The starting design is a 114-residue nanobody modelled against a helical surface of an aldolase from Rhodospirillales. All structures and binding changes here come from computation, and none has been confirmed by experiment.

Target: MTDAFREIEKSHEAKFKLDEERQFKAQSRCNRRLGAWAAERMGLAGSKAGDYAQALVLYNLDHPEPHAVIAKIESDFAAAGVQVGEREIIAHCERFRAEALEELLSVYPDPLDADHMQIGG

Starting nanobody: QVQLVESGGGLVQAGGSLRLSCAASGSIFGILLEGWYRQAPGKQRELVAAIADDGFTAYADSVKGRFTLSRDNAKNTVYLQMNSLKPEDTAVYYCNVRSSGDYWGQGTQVTVSS

A model of the two together, with the target as the first chain:
């Protein structure tokens, strides 16, 4: 039973670390998708939309605190005359984050399920 | 744990080109967002370029149009092609990977002579 207790502790630690990695990857995907969405709402297309999404990714890397990306988008919307407030921006971020998490769980399942994963999964 | 090994730095004349490599090992998910930073003597480290796991790229204005990121997923390696190099590009270049942790390479010196 001591060995079984140690295995439970190791499983919880592995799952916690995997959850942290999923959350980080989901947030990173959310920020990029949010940038693409914001560019569309501002009427940007093609290379201009791509430039905005790139700028938002770089902004987030320099300003990792919570809500910094959302505040930036709100400010950019105001400058572009887009009538979208903080509440709606947060709602889109939450949706993109949930979608990203679902995708990441299908590719990188919990540690007990990961016993069947191979290199590259 | 992720380990990063940079290579490809060196001395080059202005207008020349260099290709930096960042090979990653030990990753649990593939590299989600890999970046290149640079730090010149007496200056703060600055973000130069970043690439996501699906190939999305972002560049600082100072290098846009001159630097290009690419990834070889089979080798877990990201390349920074640096063209039209200028003396102000002289710096130590660091590879960075962001996942659940924040991992850095040892840095590679790039020196651009006039």

Residues are numbered sequentially along each chain, not by an antibody scheme. In CDR1, Phe29 rests on the target's Leu18, Glu21 and Tyr108, Leu32 on its Phe24, Lys25 and Ser28, and Leu33 on its Leu61. Framework Leu47 lies against target Leu58 and Leu61.

In CDR2, Asp53 and Asp54 form salt bridges with target Arg29 and Arg32, respectively. The binder's Phe56 packs against target Arg32, Gln54 and Val57, its Ala58 meets target Gln54 and Leu58, and its Tyr59 backbone hydrogen-bonds to that glutamine. From CDR3, Arg98 reaches target Phe24 and Leu61, while Ser100 touches target Glu20 and hydrogen-bonds to Glu21.

Each design changes the binder's parent sequence, meaning the best so far, and is compared with it.

Asp53Ile is, in summary, a large predicted setback. The aspartate pairs with target Arg29, whereas with isoleucine the binder finds no reliable placement. A compact hydrocarbon side chain probably offers this basic patch too little in exchange for the salt bridge.

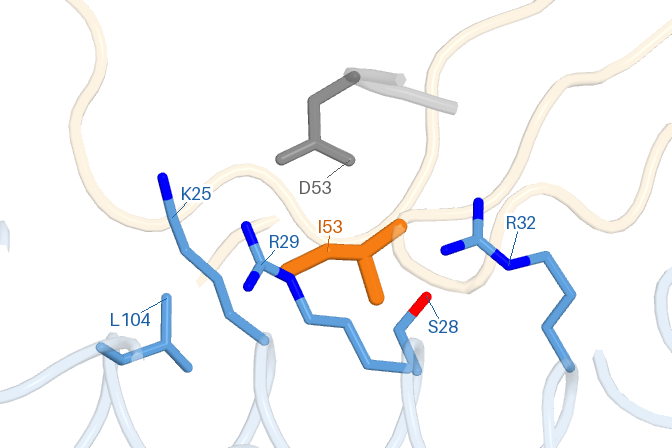
Asp53Ile, overlaid on the earlier pose near target Lys25, Arg29 and Arg32, with the old side chain gray, the new one orange and target residues blue. Throughout, dashed lines are the polar contacts of just the one model drawn; the discussion ignores those that don't recur across predictions.

Ala52Phe is likely to be highly beneficial for binding, relative to the parent sequence. Alanine only grazes target Arg32, but the phenyl ring packs against target Phe24, Ser28 and Val57, apparently filling a largely nonpolar space. The binder shifts: its Phe29 leaves target Leu18 and Tyr108, Leu32 trades target Ser28 for Glu21, Leu33 gains target Phe24, and Asp53 reaches target Lys25. This design becomes the parent sequence.

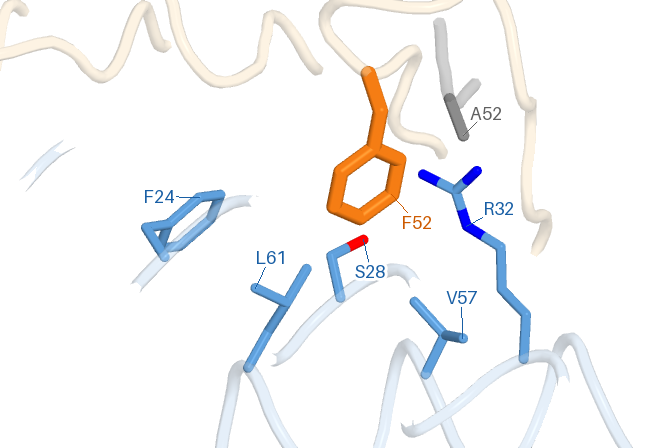
Ala52Phe with target Phe24, Ser28, Arg32 and Val57.

The design with Phe52Gln and Ala58Leu is predicted to bind much less tightly than its parent, and it has no dependable pose. Glutamine replaces the newly placed ring with a flexible polar group, while leucine adds bulk where alanine already touches target Gln54 and Leu58. Either could be responsible.

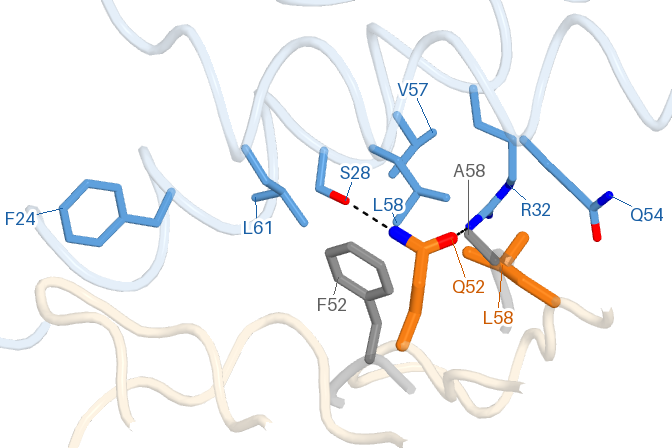
Phe52Gln and Ala58Leu near target Phe24, Gln54, Val57 and Leu58.

Gly30Ala with Asp53Lys greatly weakens predicted binding. The glycine only brushes target Glu21, but the aspartate forms salt bridges with target Lys25 and Arg29. A lysine facing two positive charges is a plausible reason why no clear pose emerges, although the alanine may also restrict CDR1.

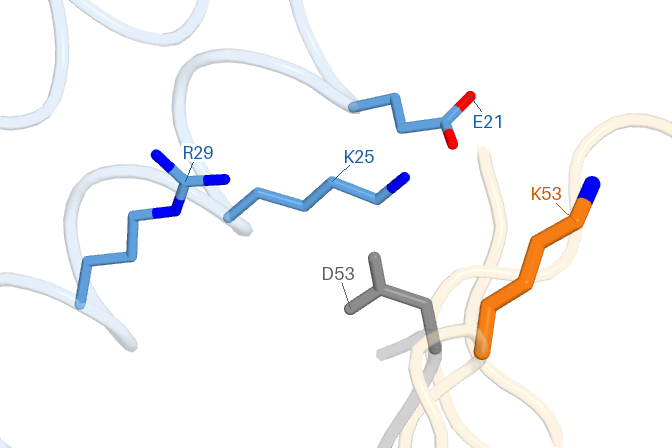
Asp53Lys near target Glu21, Lys25 and Arg29.

Tyr59Trp amounts to a setback in the prediction. The hydrogen bond to target Gln54 survives, as it uses the binder's backbone. The pose moves, however, so that the binder's Leu32 loses target Glu21 and both Leu33 and Phe52 lose target Phe24. The larger ring seems to disturb packing elsewhere without earning a contact of its own.

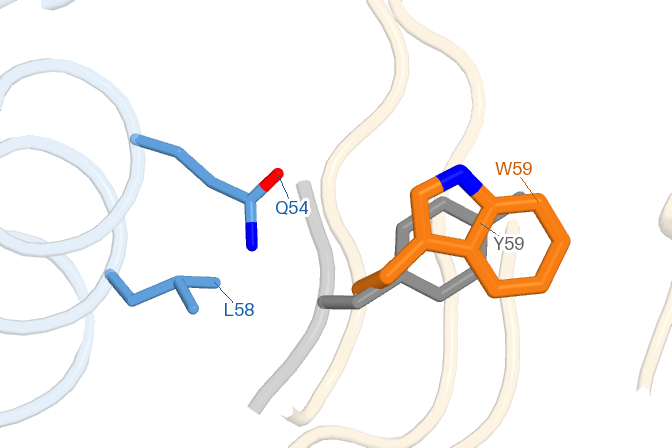
Tyr59Trp beside target Gln54 and Leu58.

Leu32Ile is likely to be very detrimental to binding. Leucine lies against target Glu21, Phe24 and Lys25. Isoleucine keeps the last two and meets target Ser28 and Leu61, but in a different pose. The two residues are isomers, so shape is the probable cause: branching next to the backbone may not fit the original arrangement.

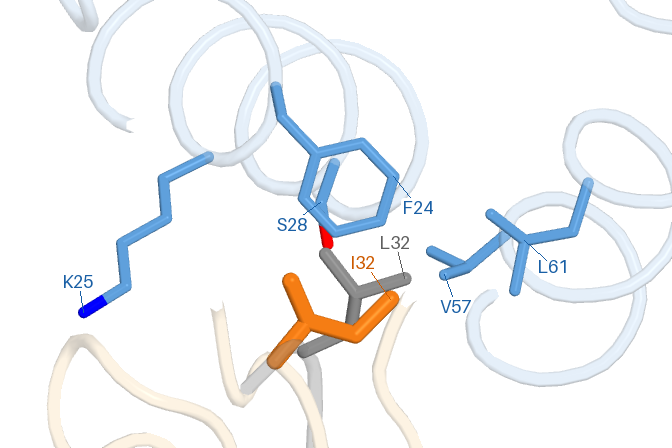
Leu32Ile near target Phe24, Lys25, Ser28 and Leu61, with the earlier binder overlaid on the new pose.

The Phe52Met design is expected to hold the target far less tightly than the parent sequence does. Of the ring's three partners, methionine keeps only target Val57. As the binder shifts, its Leu33 loses target Phe24 and its Asp54 loses a salt bridge to target Arg29. Hydrophobicity alone appears insufficient at a site that suits a flat, rigid side chain.

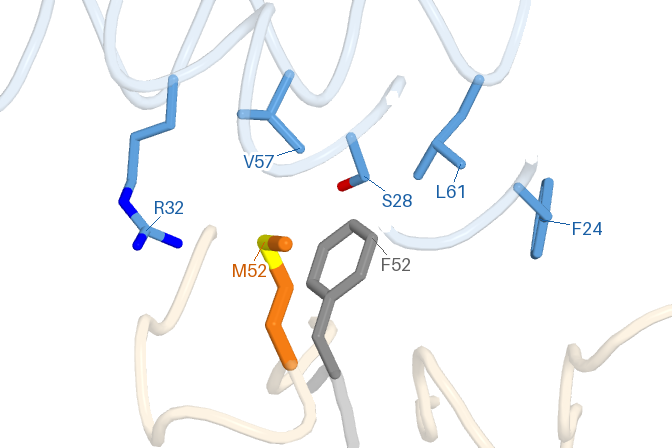
Phe52Met with target Phe24, Ser28 and Val57.

Phe52Gly sharply weakens binding in the model. Glycine makes no lasting contact, and the displaced binder again loses the bridge from its Asp54 to target Arg29. Its Phe29 settles onto target Leu18 and Glu21 and gains a backbone hydrogen bond to target Lys25, but these evidently do not replace the missing ring.

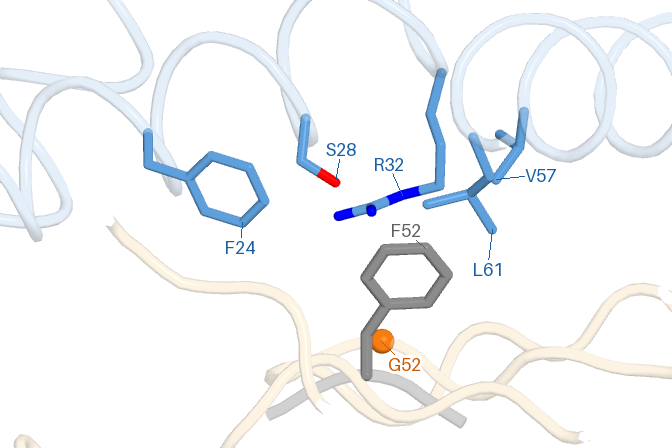
Phe52Gly near target Phe24, Ser28 and Val57.

For Asp53Leu, the computed result is a major setback. The salt bridges to target Lys25 and Arg29 are removed, and the complex cannot be placed with confidence. Leucine fares like isoleucine, which suggests that neither aliphatic shape compensates for the lost charge pairing.

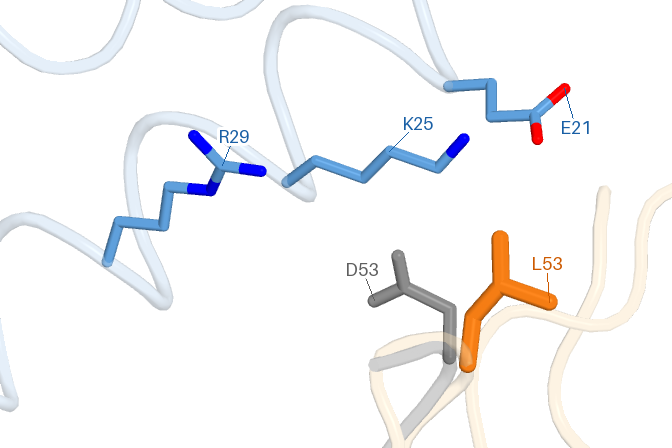
Asp53Leu near target Glu21, Lys25 and Arg29.

Phe29Ser with Tyr59Ile is likely to benefit binding. Neither residue at binder position 29 holds a steady contact in this pose, and isoleucine keeps the backbone hydrogen bond to target Gln54. The binder's framework Lys64 gains a hydrogen bond to the same glutamine, perhaps because the smaller isoleucine leaves it room. The two contributions cannot be separated, and both changes enter the parent sequence.

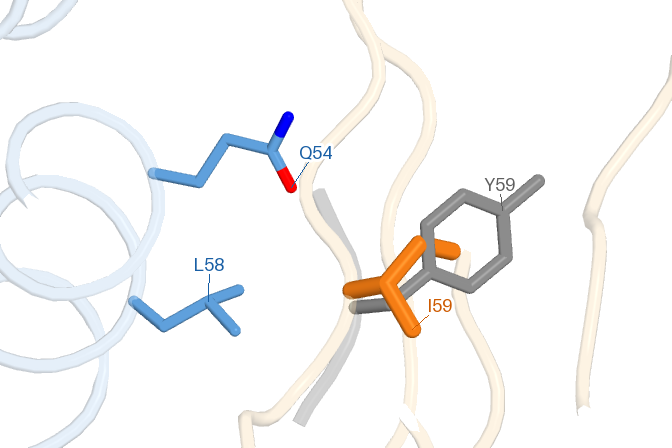
Tyr59Ile beside target Gln54 and Leu58.

The design combining Asp53Trp and Phe56Tyr is predicted to bind more tightly than its parent. Tryptophan gives up the salt bridges but spreads across target Phe24, Lys25, Ser28 and Arg29. An indole can cover the long hydrocarbon stems of lysine and arginine and interact favorably with their charges, which may explain why it is accepted where isoleucine and leucine are not. Tyrosine retains phenylalanine's packing on target Arg32 and Val57. The gain belongs to the pair, and both are carried forward.

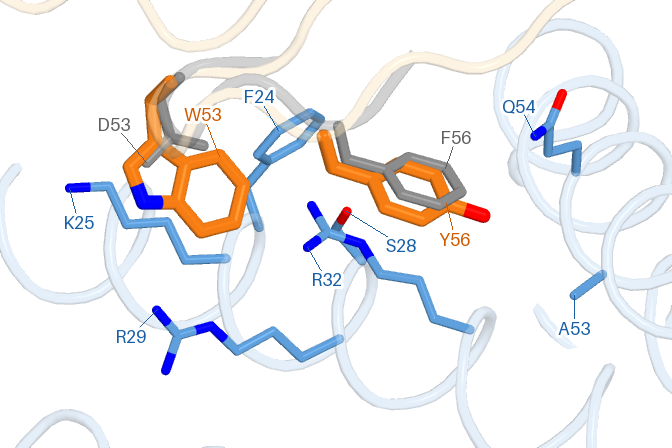
Asp53Trp and Phe56Tyr with target Phe24, Lys25, Ser28, Arg29 and Arg32.

Phe52Gly together with Ser100Gln severely weakens modelled binding. The ring, which in this parent also reaches target Leu61, gives way to a residue with no stable contact, and the binder adopts another pose. Glutamine touches target Phe24 where serine had no steady partner. Given the earlier result for glycine alone, losing the ring is the likelier cause.

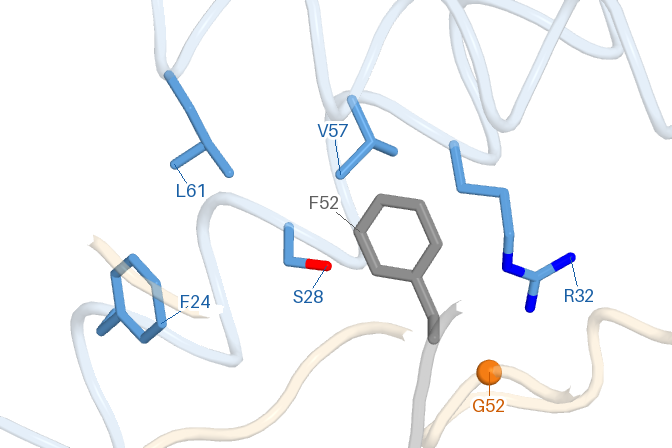
Phe52Gly near target Phe24, Ser28, Val57 and Leu61.

Phe52Tyr comes out as a predicted setback. Tyrosine keeps target Phe24, Ser28 and Val57 but loses Leu61, and the pose shifts, giving the binder's Thr57 a backbone hydrogen bond to target Gln54. The added hydroxyl may be awkward to accommodate in a snug, mostly nonpolar site.

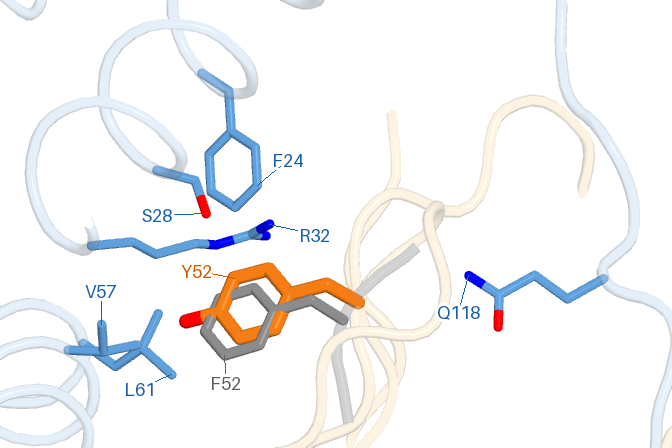
Phe52Tyr with target Phe24, Ser28, Val57 and Leu61.

Asp54Gly with Tyr56Arg is likely to harm binding considerably, and it yields no trustworthy pose. In the parent sequence, the aspartate bridges target Arg29 and Arg32, and the tyrosine lies on target Arg32 and Val57. Removing a negative charge and adding a positive one beside these arginines probably turns attraction into repulsion.

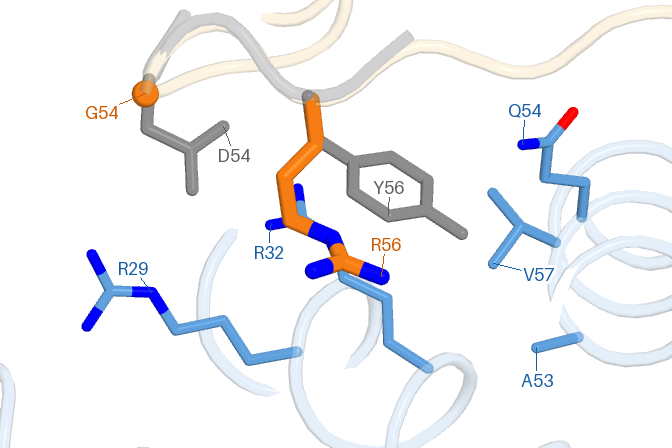
Asp54Gly and Tyr56Arg, overlaid on the earlier pose near target Arg29, Arg32 and Val57.

The design with Ser29Pro and Leu33Glu is expected to bind about as tightly as its parent. Binder position 29 remains without a steady contact. Glutamate packs on target Phe24 and Leu61 as leucine does, presumably through its methylene groups, and the binder's Arg98 gains contact with that phenylalanine. With no clear advantage, the pair is not kept.

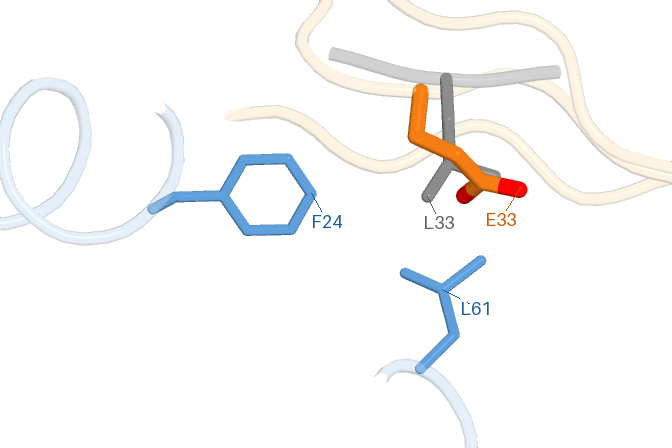
Leu33Glu beside target Phe24 and Leu61.

Asp54Trp with Arg98Met markedly weakens predicted binding, leaving the binder's position uncertain. The arginine only skims target Phe24 and Leu61, whereas the aspartate holds salt bridges to target Arg29 and Arg32. Losing those bridges is the more obvious explanation, although Asp54 is never changed alone.

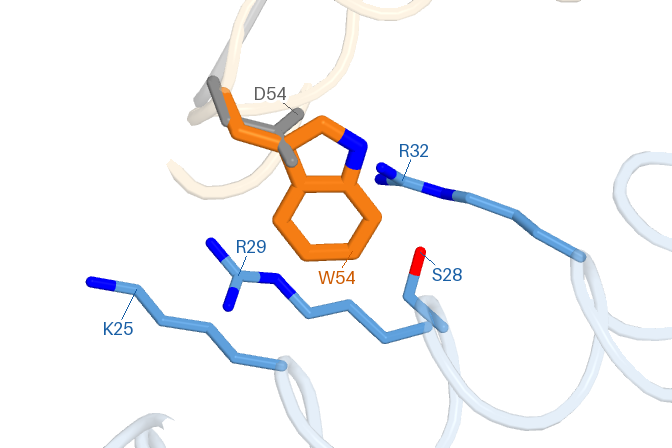
Asp54Trp, overlaid on the earlier pose near target Lys25, Arg29 and Arg32.

Taken together, Tyr56Trp and Ala58Val are a large computed setback. Both keep their partners, target Arg32 and Val57 for tryptophan and target Gln54 and Leu58 for valine. Yet the binder shifts, and its Leu47, Phe52 and Lys64 lose target Leu61, Ser28 and Asp51, respectively. Extra bulk at one or both positions may wedge the surfaces apart.

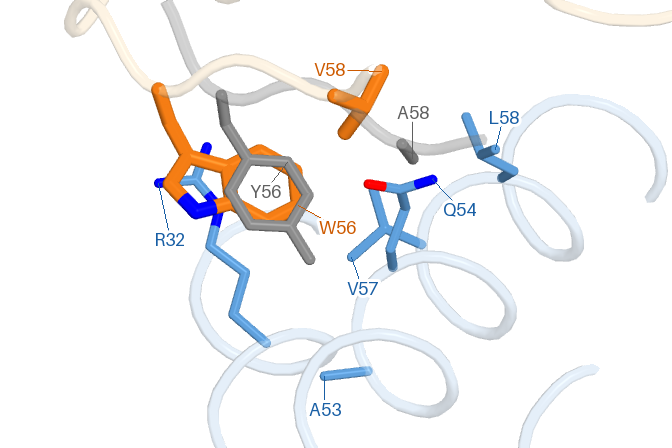
Tyr56Trp and Ala58Val with target Arg32, Gln54, Val57 and Leu58.

Phe52Tyr with Tyr56Asp is likely to be strongly detrimental to binding. The aspartate forms a salt bridge with target Arg32 but gives up Val57, and the tyrosine at 52 makes only glancing contacts. In the shifted pose, the binder's Trp53 exchanges target Phe24 and Ser28 for Leu104, and its Leu47 loses target Leu61. One new charge pair apparently cannot repay so much lost packing.

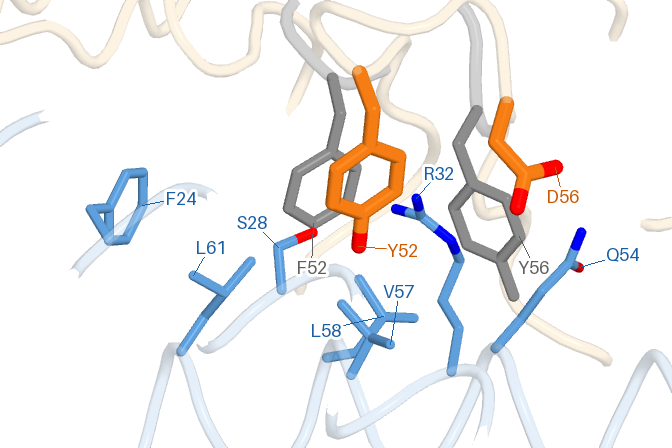
Phe52Tyr and Tyr56Asp with target Phe24, Ser28, Arg32 and Val57.

The Leu33Pro design is predicted to bind less tightly than the parent sequence. Proline keeps target Phe24 but not Leu61, and the neighboring binder residue, Leu32, loses target Glu21 and Lys25. The shifted binder picks up contacts around target Leu61 and Asp62 through its Tyr37, Leu47 and Arg98, without recovering the loss. Proline's short reach and constrained backbone may both unsettle CDR1.

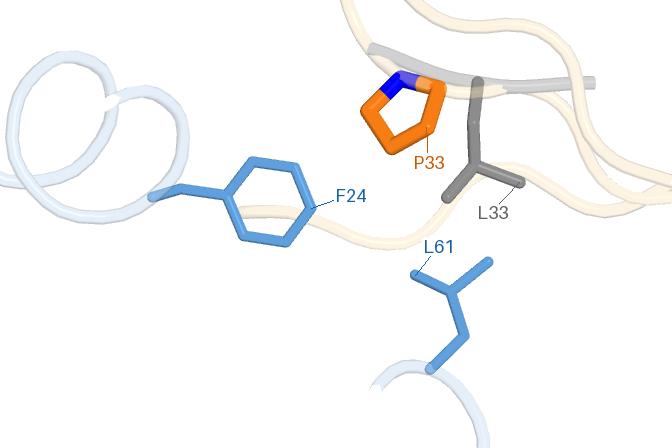
Leu33Pro beside target Phe24 and Leu61.

The best design overall carries Phe29Ser, Ala52Phe, Asp53Trp, Phe56Tyr and Tyr59Ile. It is predicted to bind far better than the starting nanobody, with a confidently modelled interface.

Final nanobody: QVQLVESGGGLVQAGGSLRLSCAASGSISGILLEGWYRQAPGKQRELVAAIFWDGYTAIADSVKGRFTLSRDNAKNTVYLQMNSLKPEDTAVYYCNVRSSGDYWGQGTQVTVSS

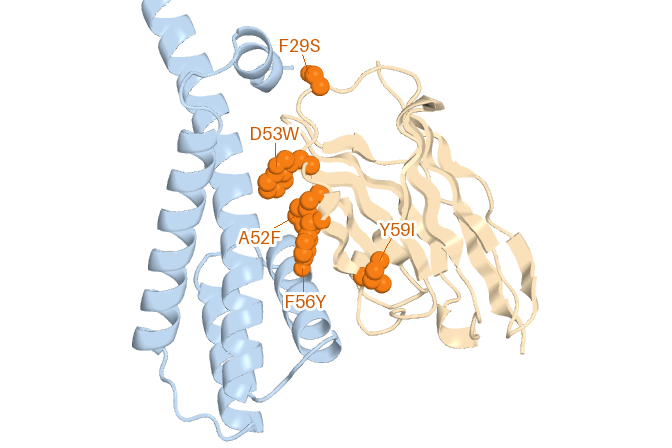
The final complex, with the target pale blue, the binder pale orange and the side chains that differ from the start as orange spheres.

For this target, the predictions favor an interface built around CDR2. Its clearest requirement is phenylalanine at binder position 52, set among target Phe24, Ser28, Val57 and Leu61. Smaller, more flexible and hydroxyl-bearing alternatives all do worse.

Beside it, the target's basic patch of Lys25, Arg29 and Arg32 is best matched by binder Trp53, Asp54 and Tyr56, an acid flanked by two aromatic rings. Aspartate also serves at 53, but leucine and isoleucine do not, and both designs that bring a positive charge to this patch fare poorly.

Around this core, the predictions favor the binder keeping Leu32 against target Glu21, Phe24 and Lys25, and Leu47 against target Leu58 and Leu61. Binder position 33 suits a side chain long enough to span target Phe24 and Leu61, and position 29 needs no large residue. Near target Gln54, the preferred binder has a small Ala58, a backbone hydrogen bond from Ile59, and Lys64, which also forms a salt bridge with target Asp51. The changes to avoid are isoleucine at 32, proline at 33, tryptophan at 59 and, on the evidence of paired changes only, loss of the acid at 54 or bulkier residues at 56 and 58.